# Side-chain swaps in a minibinder against a cohesin domain-containing protein

The target was a cohesin domain-containing protein from an uncultured Acetatifactor species. Its site was a face of strands carrying hydrophobic and aromatic side chains, bordered by charged loops and helical residues. Every structure and binding effect described here was computed, not measured.

Target sequence: INMNGIYDVYDYAYTMFHLDDGTTMTGKPEGSIALVPESESVKAGETFTMTVLAKDALNVNAFGKVIDYNPAKLEFVSIEGNDSVKQMENLTVNKVYSDGTAYVNLAFANRGNKKLYNGSDELAVITMKALVDVRPAEEMECEGVLLIGPGFDTV

Starting binder, 78 residues: SRKRRIYVLNKLIKLIAQLLDILENSEEDGDEEMVERTEKMLEIMYAVLQAFEDLPEEYVERAIDKAEDLIDEYPAQQ

Co-folded model of the target and the binder:
Amino acid sequence: INMNGIYDVYDYAYTMFHLDDGTTMTGKPEGSIALVPESESVKAGETFTMTVLAKDALNVNAFGKVIDYNPAKLEFVSIEGNDSVKQMENLTVNKVYSDGTAYVNLAFANRGNKKLYNGSDELAVITMKALVDVRPAEEMECEGVLLIGPGFDTV
Amino acid sequence: SRKRRIYVLNKLIKLIAQLLDILENSEEDGDEEMVERTEKMLEIMYAVLQAFEDLPEEYVERAIDKAEDLIDEYPAQQ
């Protein structure tokens, strides 16, 4: 899945080349968020985890990622932020619709803008339950990485 | 649509992050009126975040406009 609309890595690179008085450049958010399942395959009835990984993150006040899944095959159980995001507000939303669609919008935001996240860490762990035998990487479509900086600029 | 879903979700998360900053600053300043206004707006934004696909588009847009108005009223930076 290489195409992400307006928030892909390519758009992020264009932001990097804008020079200002230097202050604005230090406040812009950078990095990426990835979702890594613990297992290649999971049997019906078992729970499994997925790790939310930050890579080369700079100046992140808030972040989000939309994960589409089939609720006939998977059930969202929980998300828990690790030490790096423990003090952020957890804005994660799970919606399951009668038309057979579902998503998780994982999202965390600082209270204030004084504790910006920088680094490459495991940010959170998502727990899911398999309702049928699944290969997790094939059953979820991830869209739209959102990064928000201290001036509330987005990437 | 999926594009609209992502756009609205990203917009809402950004607005909530801005409101959380205003709330923190208003609490530090002891501005009780702004704290109350911001808390009520956050409640609305959380409800919209949960349910926007079940709401008419015009209602979502109106809620977003109100959040943006509050944000514009409060200086976030000098």

The binder laid helix 1 along this face, with further contacts from helix 2 and the following loop. A script made each candidate by swapping residues in the incumbent, the best binder so far.

## 1. Ile13Thr and Gln18Met

Ile13Thr with Gln18Met was predicted to improve binding, and this candidate became the incumbent. In helix 1, the smaller Thr13 kept target Leu146 but gave up target Leu91 and Ala107, while binder Leu49 picked up Leu91. Met18 lay against target Phe152, as glutamine had, and may suit that ring better, though neither swap was tested alone.

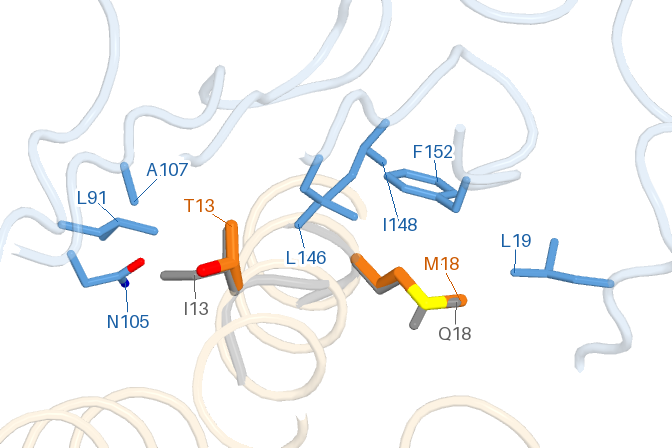
Ile13Thr and Gln18Met near target Leu146 and Phe152, with the old binder laid onto the new pose (old side chains gray, new orange, target blue). Each close-up shows one of several predicted models, with close polar atoms joined by dashes; the text follows the consensus of the predictions, so the two can differ.

## 2. Leu20Met and Leu23Thr

With Leu20Met and Leu23Thr, computed binding went down sharply. Met20 added target Leu91 and Ala109 to leucine's contacts with Glu89 and Arg111, and position 23 still only grazed Arg111. However, binder Ala17 lost target Phe152 and binder Leu49 lost Leu91, so the longer side chain may have disturbed neighbouring packing.

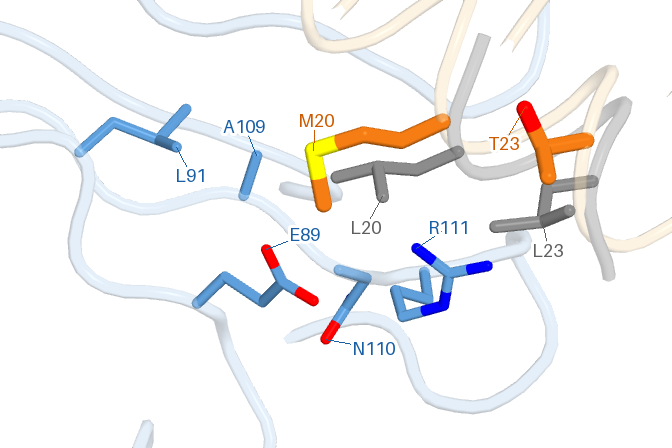
Leu20Met and Leu23Thr near target Glu89, Leu91 and Arg111.

## 3. Glu33Asp

Glu33Asp left computed binding essentially unchanged, and the incumbent stayed. Neither acid at this helix 2 position made lasting contact with the target.

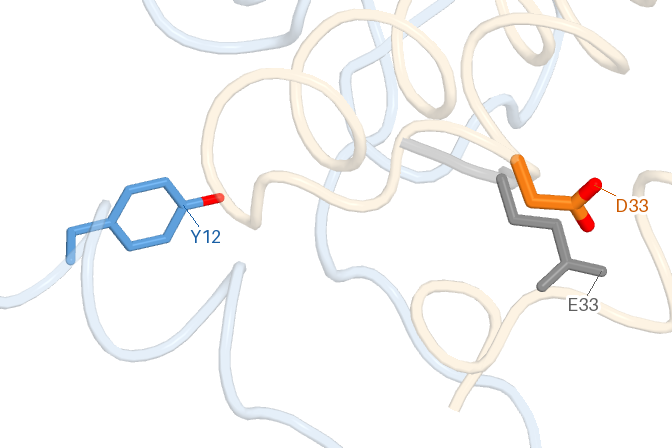
Glu33Asp with target Tyr12.

## 4. Asp21Pro

Asp21Pro was predicted to weaken binding severely. Proline still touched target Gly112 and Phe152 but lacked aspartate's hydrogen bond to the target Asn113 backbone. The binder moved, and its Lys14 and Ala17 left Phe152. Proline has no backbone NH and probably distorted helix 1.

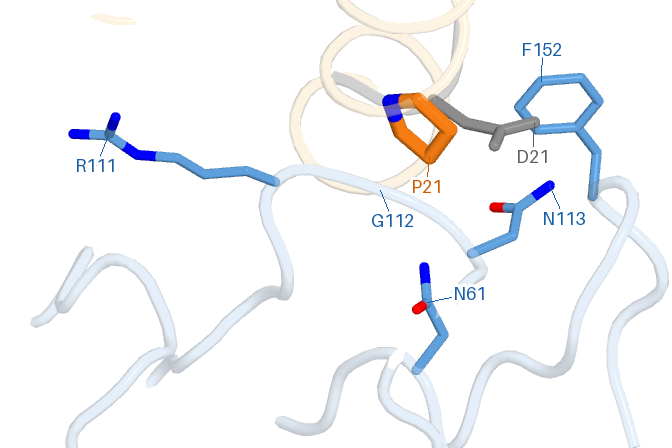
Asp21Pro near target Gly112, Asn113 and Phe152, with the old binder laid onto the new pose.

## 5. Leu9Ala, Leu23Pro and Glu24Lys

Leu9Ala, Leu23Pro and Glu24Lys together sent computed binding far down, and the binder could not be placed reliably. Previously, Leu9 had rested against target Tyr103 and Asn105, and Glu24 had formed a salt bridge with target Arg111. Lost bulk, a helical proline or the reversed charge could each have contributed.

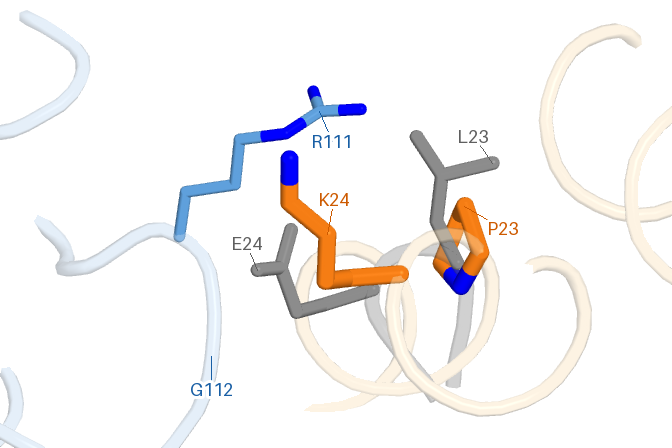
Glu24Lys and Leu23Pro near target Arg111 and Gly112, with the variant laid onto the earlier pose.

## 6. Asp21Thr

Asp21Thr was predicted to strengthen binding and was carried forward. The binder settled differently, with Thr21 hydrogen-bonding to the backbone of target Gly112 instead of Asn113, and touching target Phe17, Asn113 and Phe152. An uncharged, branched side chain plausibly suited this partly aromatic spot better than a carboxylate.

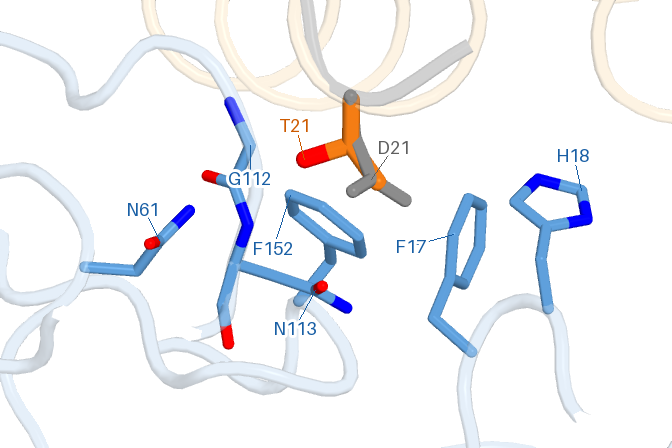
Asp21Thr among target Phe17, Gly112, Asn113 and Phe152.

## 7. Gln50Phe

Computed binding held level with Gln50Phe, which was not kept. In helix 2, glutamine had touched target Val93 and made a backbone hydrogen bond to target Lys95. Phenylalanine simply leaned against Lys95, apparently an even trade.

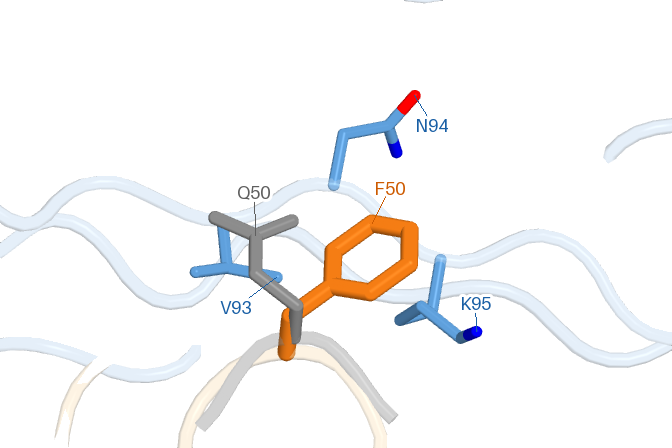
Gln50Phe beside target Val93 and Lys95.

## 8. Ala17Gly

Ala17Gly was predicted to impair binding greatly. Alanine's methyl group had met target Phe152, whereas glycine only brushed target Ala109. The swap likely cost both a close hydrophobic contact and some helix stability.

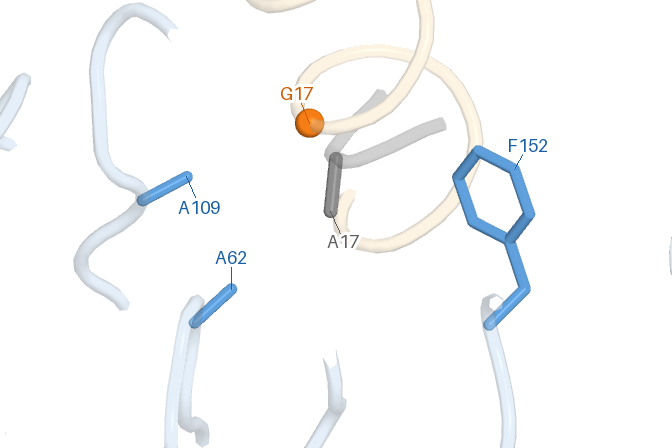
Ala17Gly near target Ala109 and Phe152.

## 9. Leu20Asn and Glu27Val

Computed binding fell steeply with Leu20Asn and Glu27Val. Asn20 traded leucine's contact with target Glu89 for a touch on Arg111 and a hydrogen bond to the Asn110 backbone. Val27 lost the salt bridge to Arg111, and binder Thr21 lost its bond to target Gly112. Either swap could have been responsible.

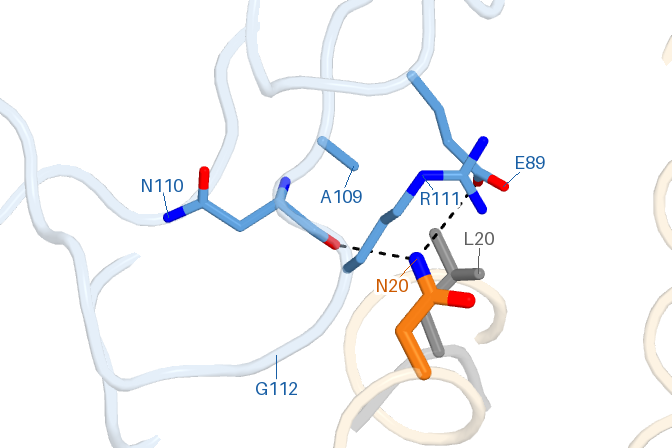
Leu20Asn near target Glu89, Asn110 and Arg111.

## 10. Leu20Pro

Leu20Pro was predicted to weaken binding drastically. Proline only skimmed target Glu89 and its neighbours, and the binder shifted. Far along the helix, binder Arg2, Arg5 and Ile6 lost target Glu143, Asp68 and Val66, respectively, suggesting that a local distortion had spread.

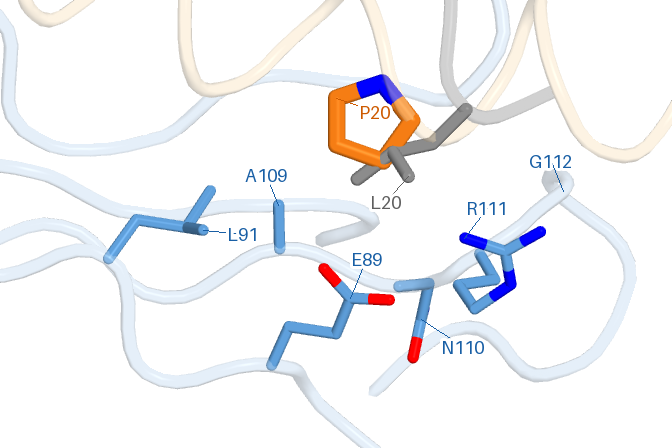
Leu20Pro near target Glu89, Leu91 and Arg111.

## 11. Gln50Phe, Phe52Lys and Pro75Met

Computed binding went up with Gln50Phe, Phe52Lys and Pro75Met, giving a new incumbent. Phe50 now covered target Leu91 and Val93, while loop position 52 remained marginal. In helix 3, Met75 reached target Met16 and Phe17, where proline had made no lasting contact. Binder Ala51 took over the backbone bond to target Lys95, and binder Asp54 replaced Glu53 at target Tyr97. Added hydrophobic contact plausibly helped, but Gln50Phe alone had been neutral, so the gain seemed to need at least one companion swap.

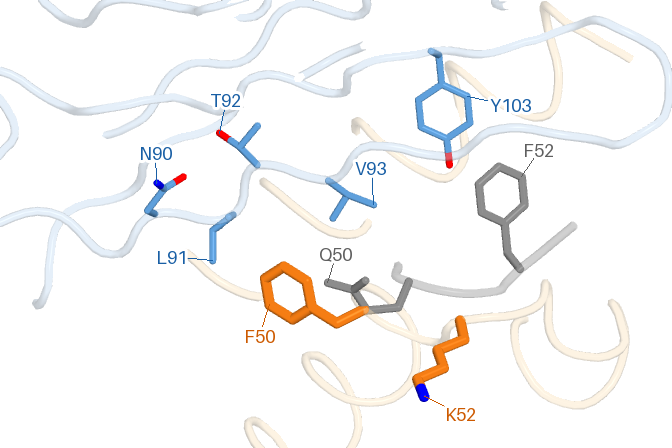
Gln50Phe and Phe52Lys near target Leu91, Val93 and Tyr103.

## 12. Tyr46Lys

Tyr46Lys made little difference to computed binding and was set aside. This helix 2 position exchanged contact with target Leu91 for a salt bridge to target Glu89, apparently of similar worth.

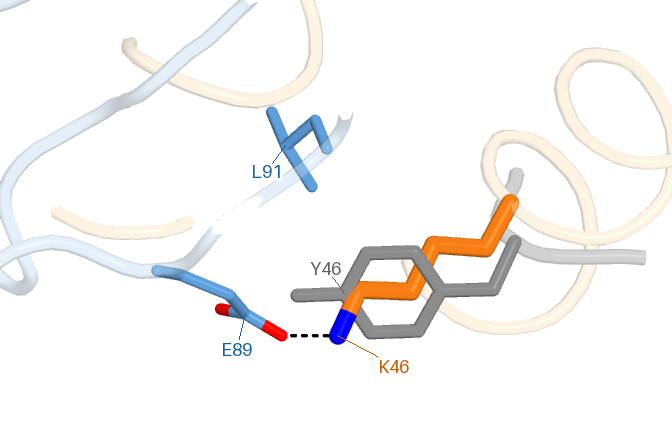
Tyr46Lys beside target Glu89 and Leu91.

## 13. Asn10Lys, Lys14Leu and Tyr46Phe

Asn10Lys, Lys14Leu and Tyr46Phe brought no clear change in predicted binding, so the incumbent stood. Position 10 moved from target Leu146 to Gly144. Leu14 kept target Ile148 and Thr154 but lost Phe152, and Phe46 retained target Leu91. Neither lysine's charge at 14 nor the hydroxyl at 46 appeared essential.

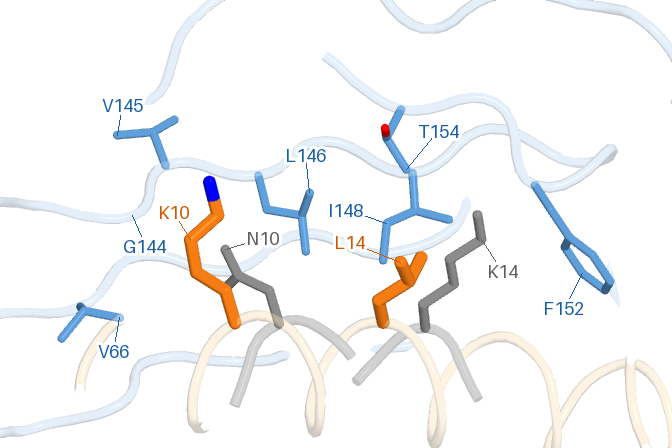
Lys14Leu and Asn10Lys near target Gly144, Leu146 and Ile148.

## 14. Ile6Lys and Met41Ala

With Ile6Lys and Met41Ala, computed binding stayed about level, and neither was adopted. Lys6 kept isoleucine's contact with target Val66 and bridged to target Asp68, while binder Arg5 switched from Asp68 to target Asp99. Salt bridges seemed merely to be redistributed. Position 41 stayed off the interface.

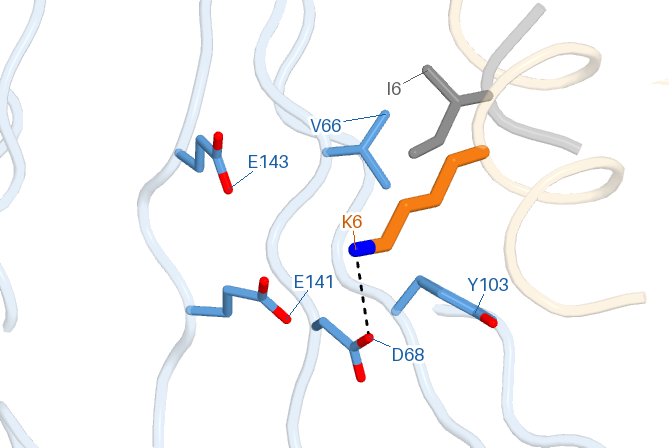
Ile6Lys near target Val66, Asp68 and Tyr103.

## 15. Arg5Tyr, Ile22Gly and Leu49Ile

The combination of Arg5Tyr, Ile22Gly and Leu49Ile was predicted to impair binding heavily. Tyr5 reduced the salt bridge with target Asp68 to a hydrogen bond, and Ile49 kept target Val93 but lost Leu91. Gly22, at the interface's edge, may have loosened helix 1. The binder moved and its Met75 left target Phe17, but no single cause was isolated.

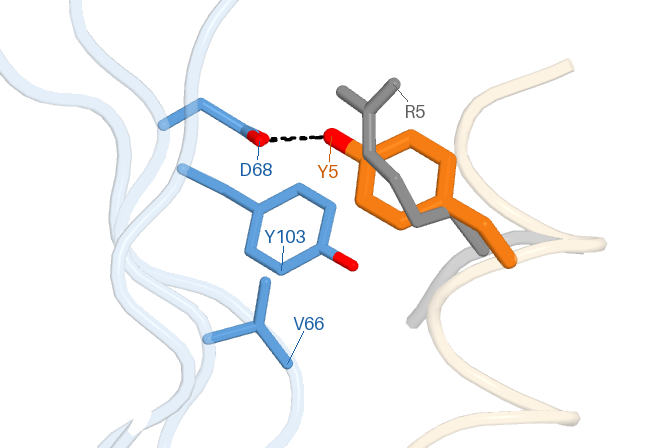
Arg5Tyr near target Asp68 and Tyr103, with the old binder laid onto the new pose.

## 16. Ile6Lys and Tyr74Trp

Predicted binding hardly moved with Ile6Lys and Tyr74Trp, and the incumbent remained. In a shifted arrangement, Lys6 bridged to target Asp68 and Glu143 at the expense of binder Arg5 and Arg2. Trp74 reached target Phe152, which tyrosine had not, without net benefit.

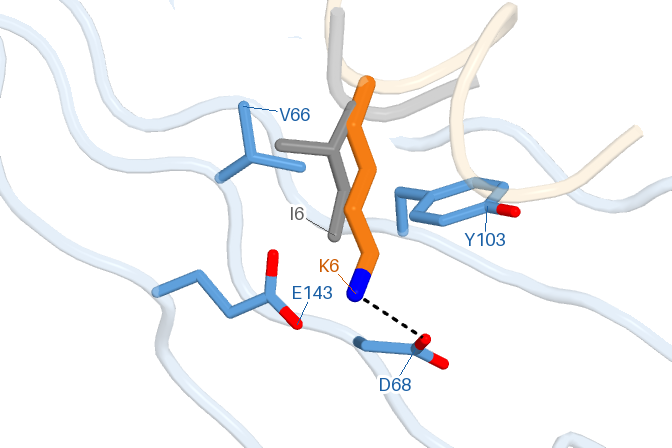
Ile6Lys near target Asp68, Tyr103 and Glu143.

## 17. Asn10Gln

Asn10Gln was roughly neutral for computed binding and was not retained. The longer amide left target Leu146 for Val66 and hydrogen-bonded to the target Gly144 backbone. The binder repositioned and its Ala17 lost target Phe152, perhaps offsetting the new bond.

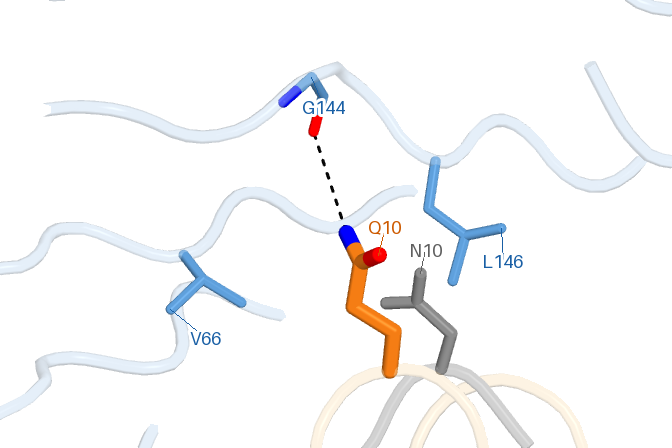
Asn10Gln near target Val66, Gly144 and Leu146.

## 18. Leu20Arg, Ile71Met and Asp72Phe

Leu20Arg, Ile71Met and Asp72Phe were predicted to weaken binding. Arg20 gained a salt bridge to target Glu89 and a hydrogen bond to the Asn110 backbone, while neither helix 3 swap engaged the target. Binder Thr13, Ile16 and Ala17 lost target Leu146, Leu91 and Phe152, respectively, suggesting that polar gains did not repay lost central packing.

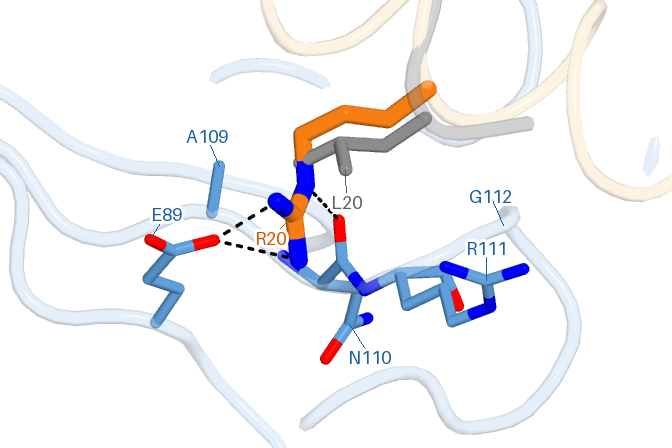
Leu20Arg near target Glu89, Asn110 and Arg111.

## 19. Thr21Ile and Phe50Tyr

Thr21Ile with Phe50Tyr left computed binding much as it was, and the incumbent was kept. Ile21 preserved contact with target Gly112, Asn113 and Phe152. Threonine's hydrogen bond vanished, but the binder's Leu20 backbone bonded to Gly112 instead. Tyr50 retained target Leu91 and Val93 and added a bond to the Asn90 backbone. Branched shape may therefore matter more at 21 than the hydroxyl.

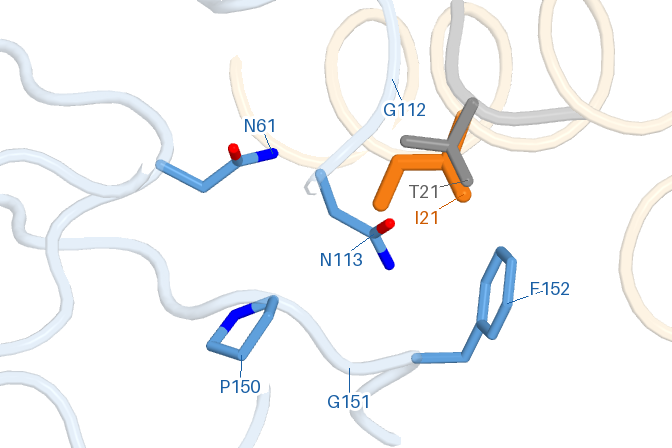
Thr21Ile near target Gly112, Asn113 and Phe152.

## What this target wants from a binder

The best design was candidate 11, carrying Ile13Thr, Gln18Met, Asp21Thr, Gln50Phe, Phe52Lys and Pro75Met. It was predicted to bind far better than the start, with a confidently modelled interface.

Final sequence: SRKRRIYVLNKLTKLIAMLLTILENSEEDGDEEMVERTEKMLEIMYAVLFAKEDLPEEYVERAIDKAEDLIDEYMAQQ

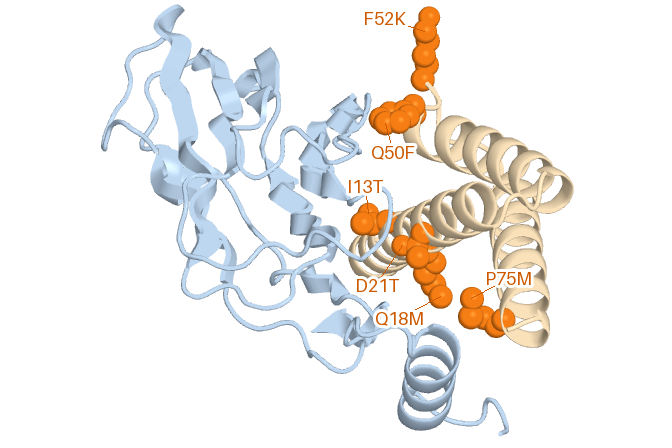
The final complex, with the target pale blue, the binder pale orange and side chains differing from the start as orange spheres.

The predictions favored an intact helix 1 with a closely packed middle: binder Ala17 and Met18 against target Phe152, Leu20 beside target Glu89 and Arg111, and an uncharged, branched residue at 21 by target Gly112. Only Asp21Thr improved computed binding as a lone swap.

Around this core, they favored basic binder residues at 2 and 5 facing target Asp68 and nearby acids, Leu9 against target Tyr103, and acids at 24, 27 and 28 toward target Arg111 and Lys114, although these preferences rested on contacts and combined swaps. Binder Leu49 and an aromatic residue at 50 covered target Leu91 and Val93, while Met75 reached target Met16 and Phe17. Binder positions 6, 10, 14 and 46 tolerated the alternatives tried.

The predictions argued against proline within helix 1, glycine at 17 and replacing Leu20, since every candidate altered there lost ground. Extra salt bridges or hydrogen bonds brought no predicted gain when they displaced existing contacts.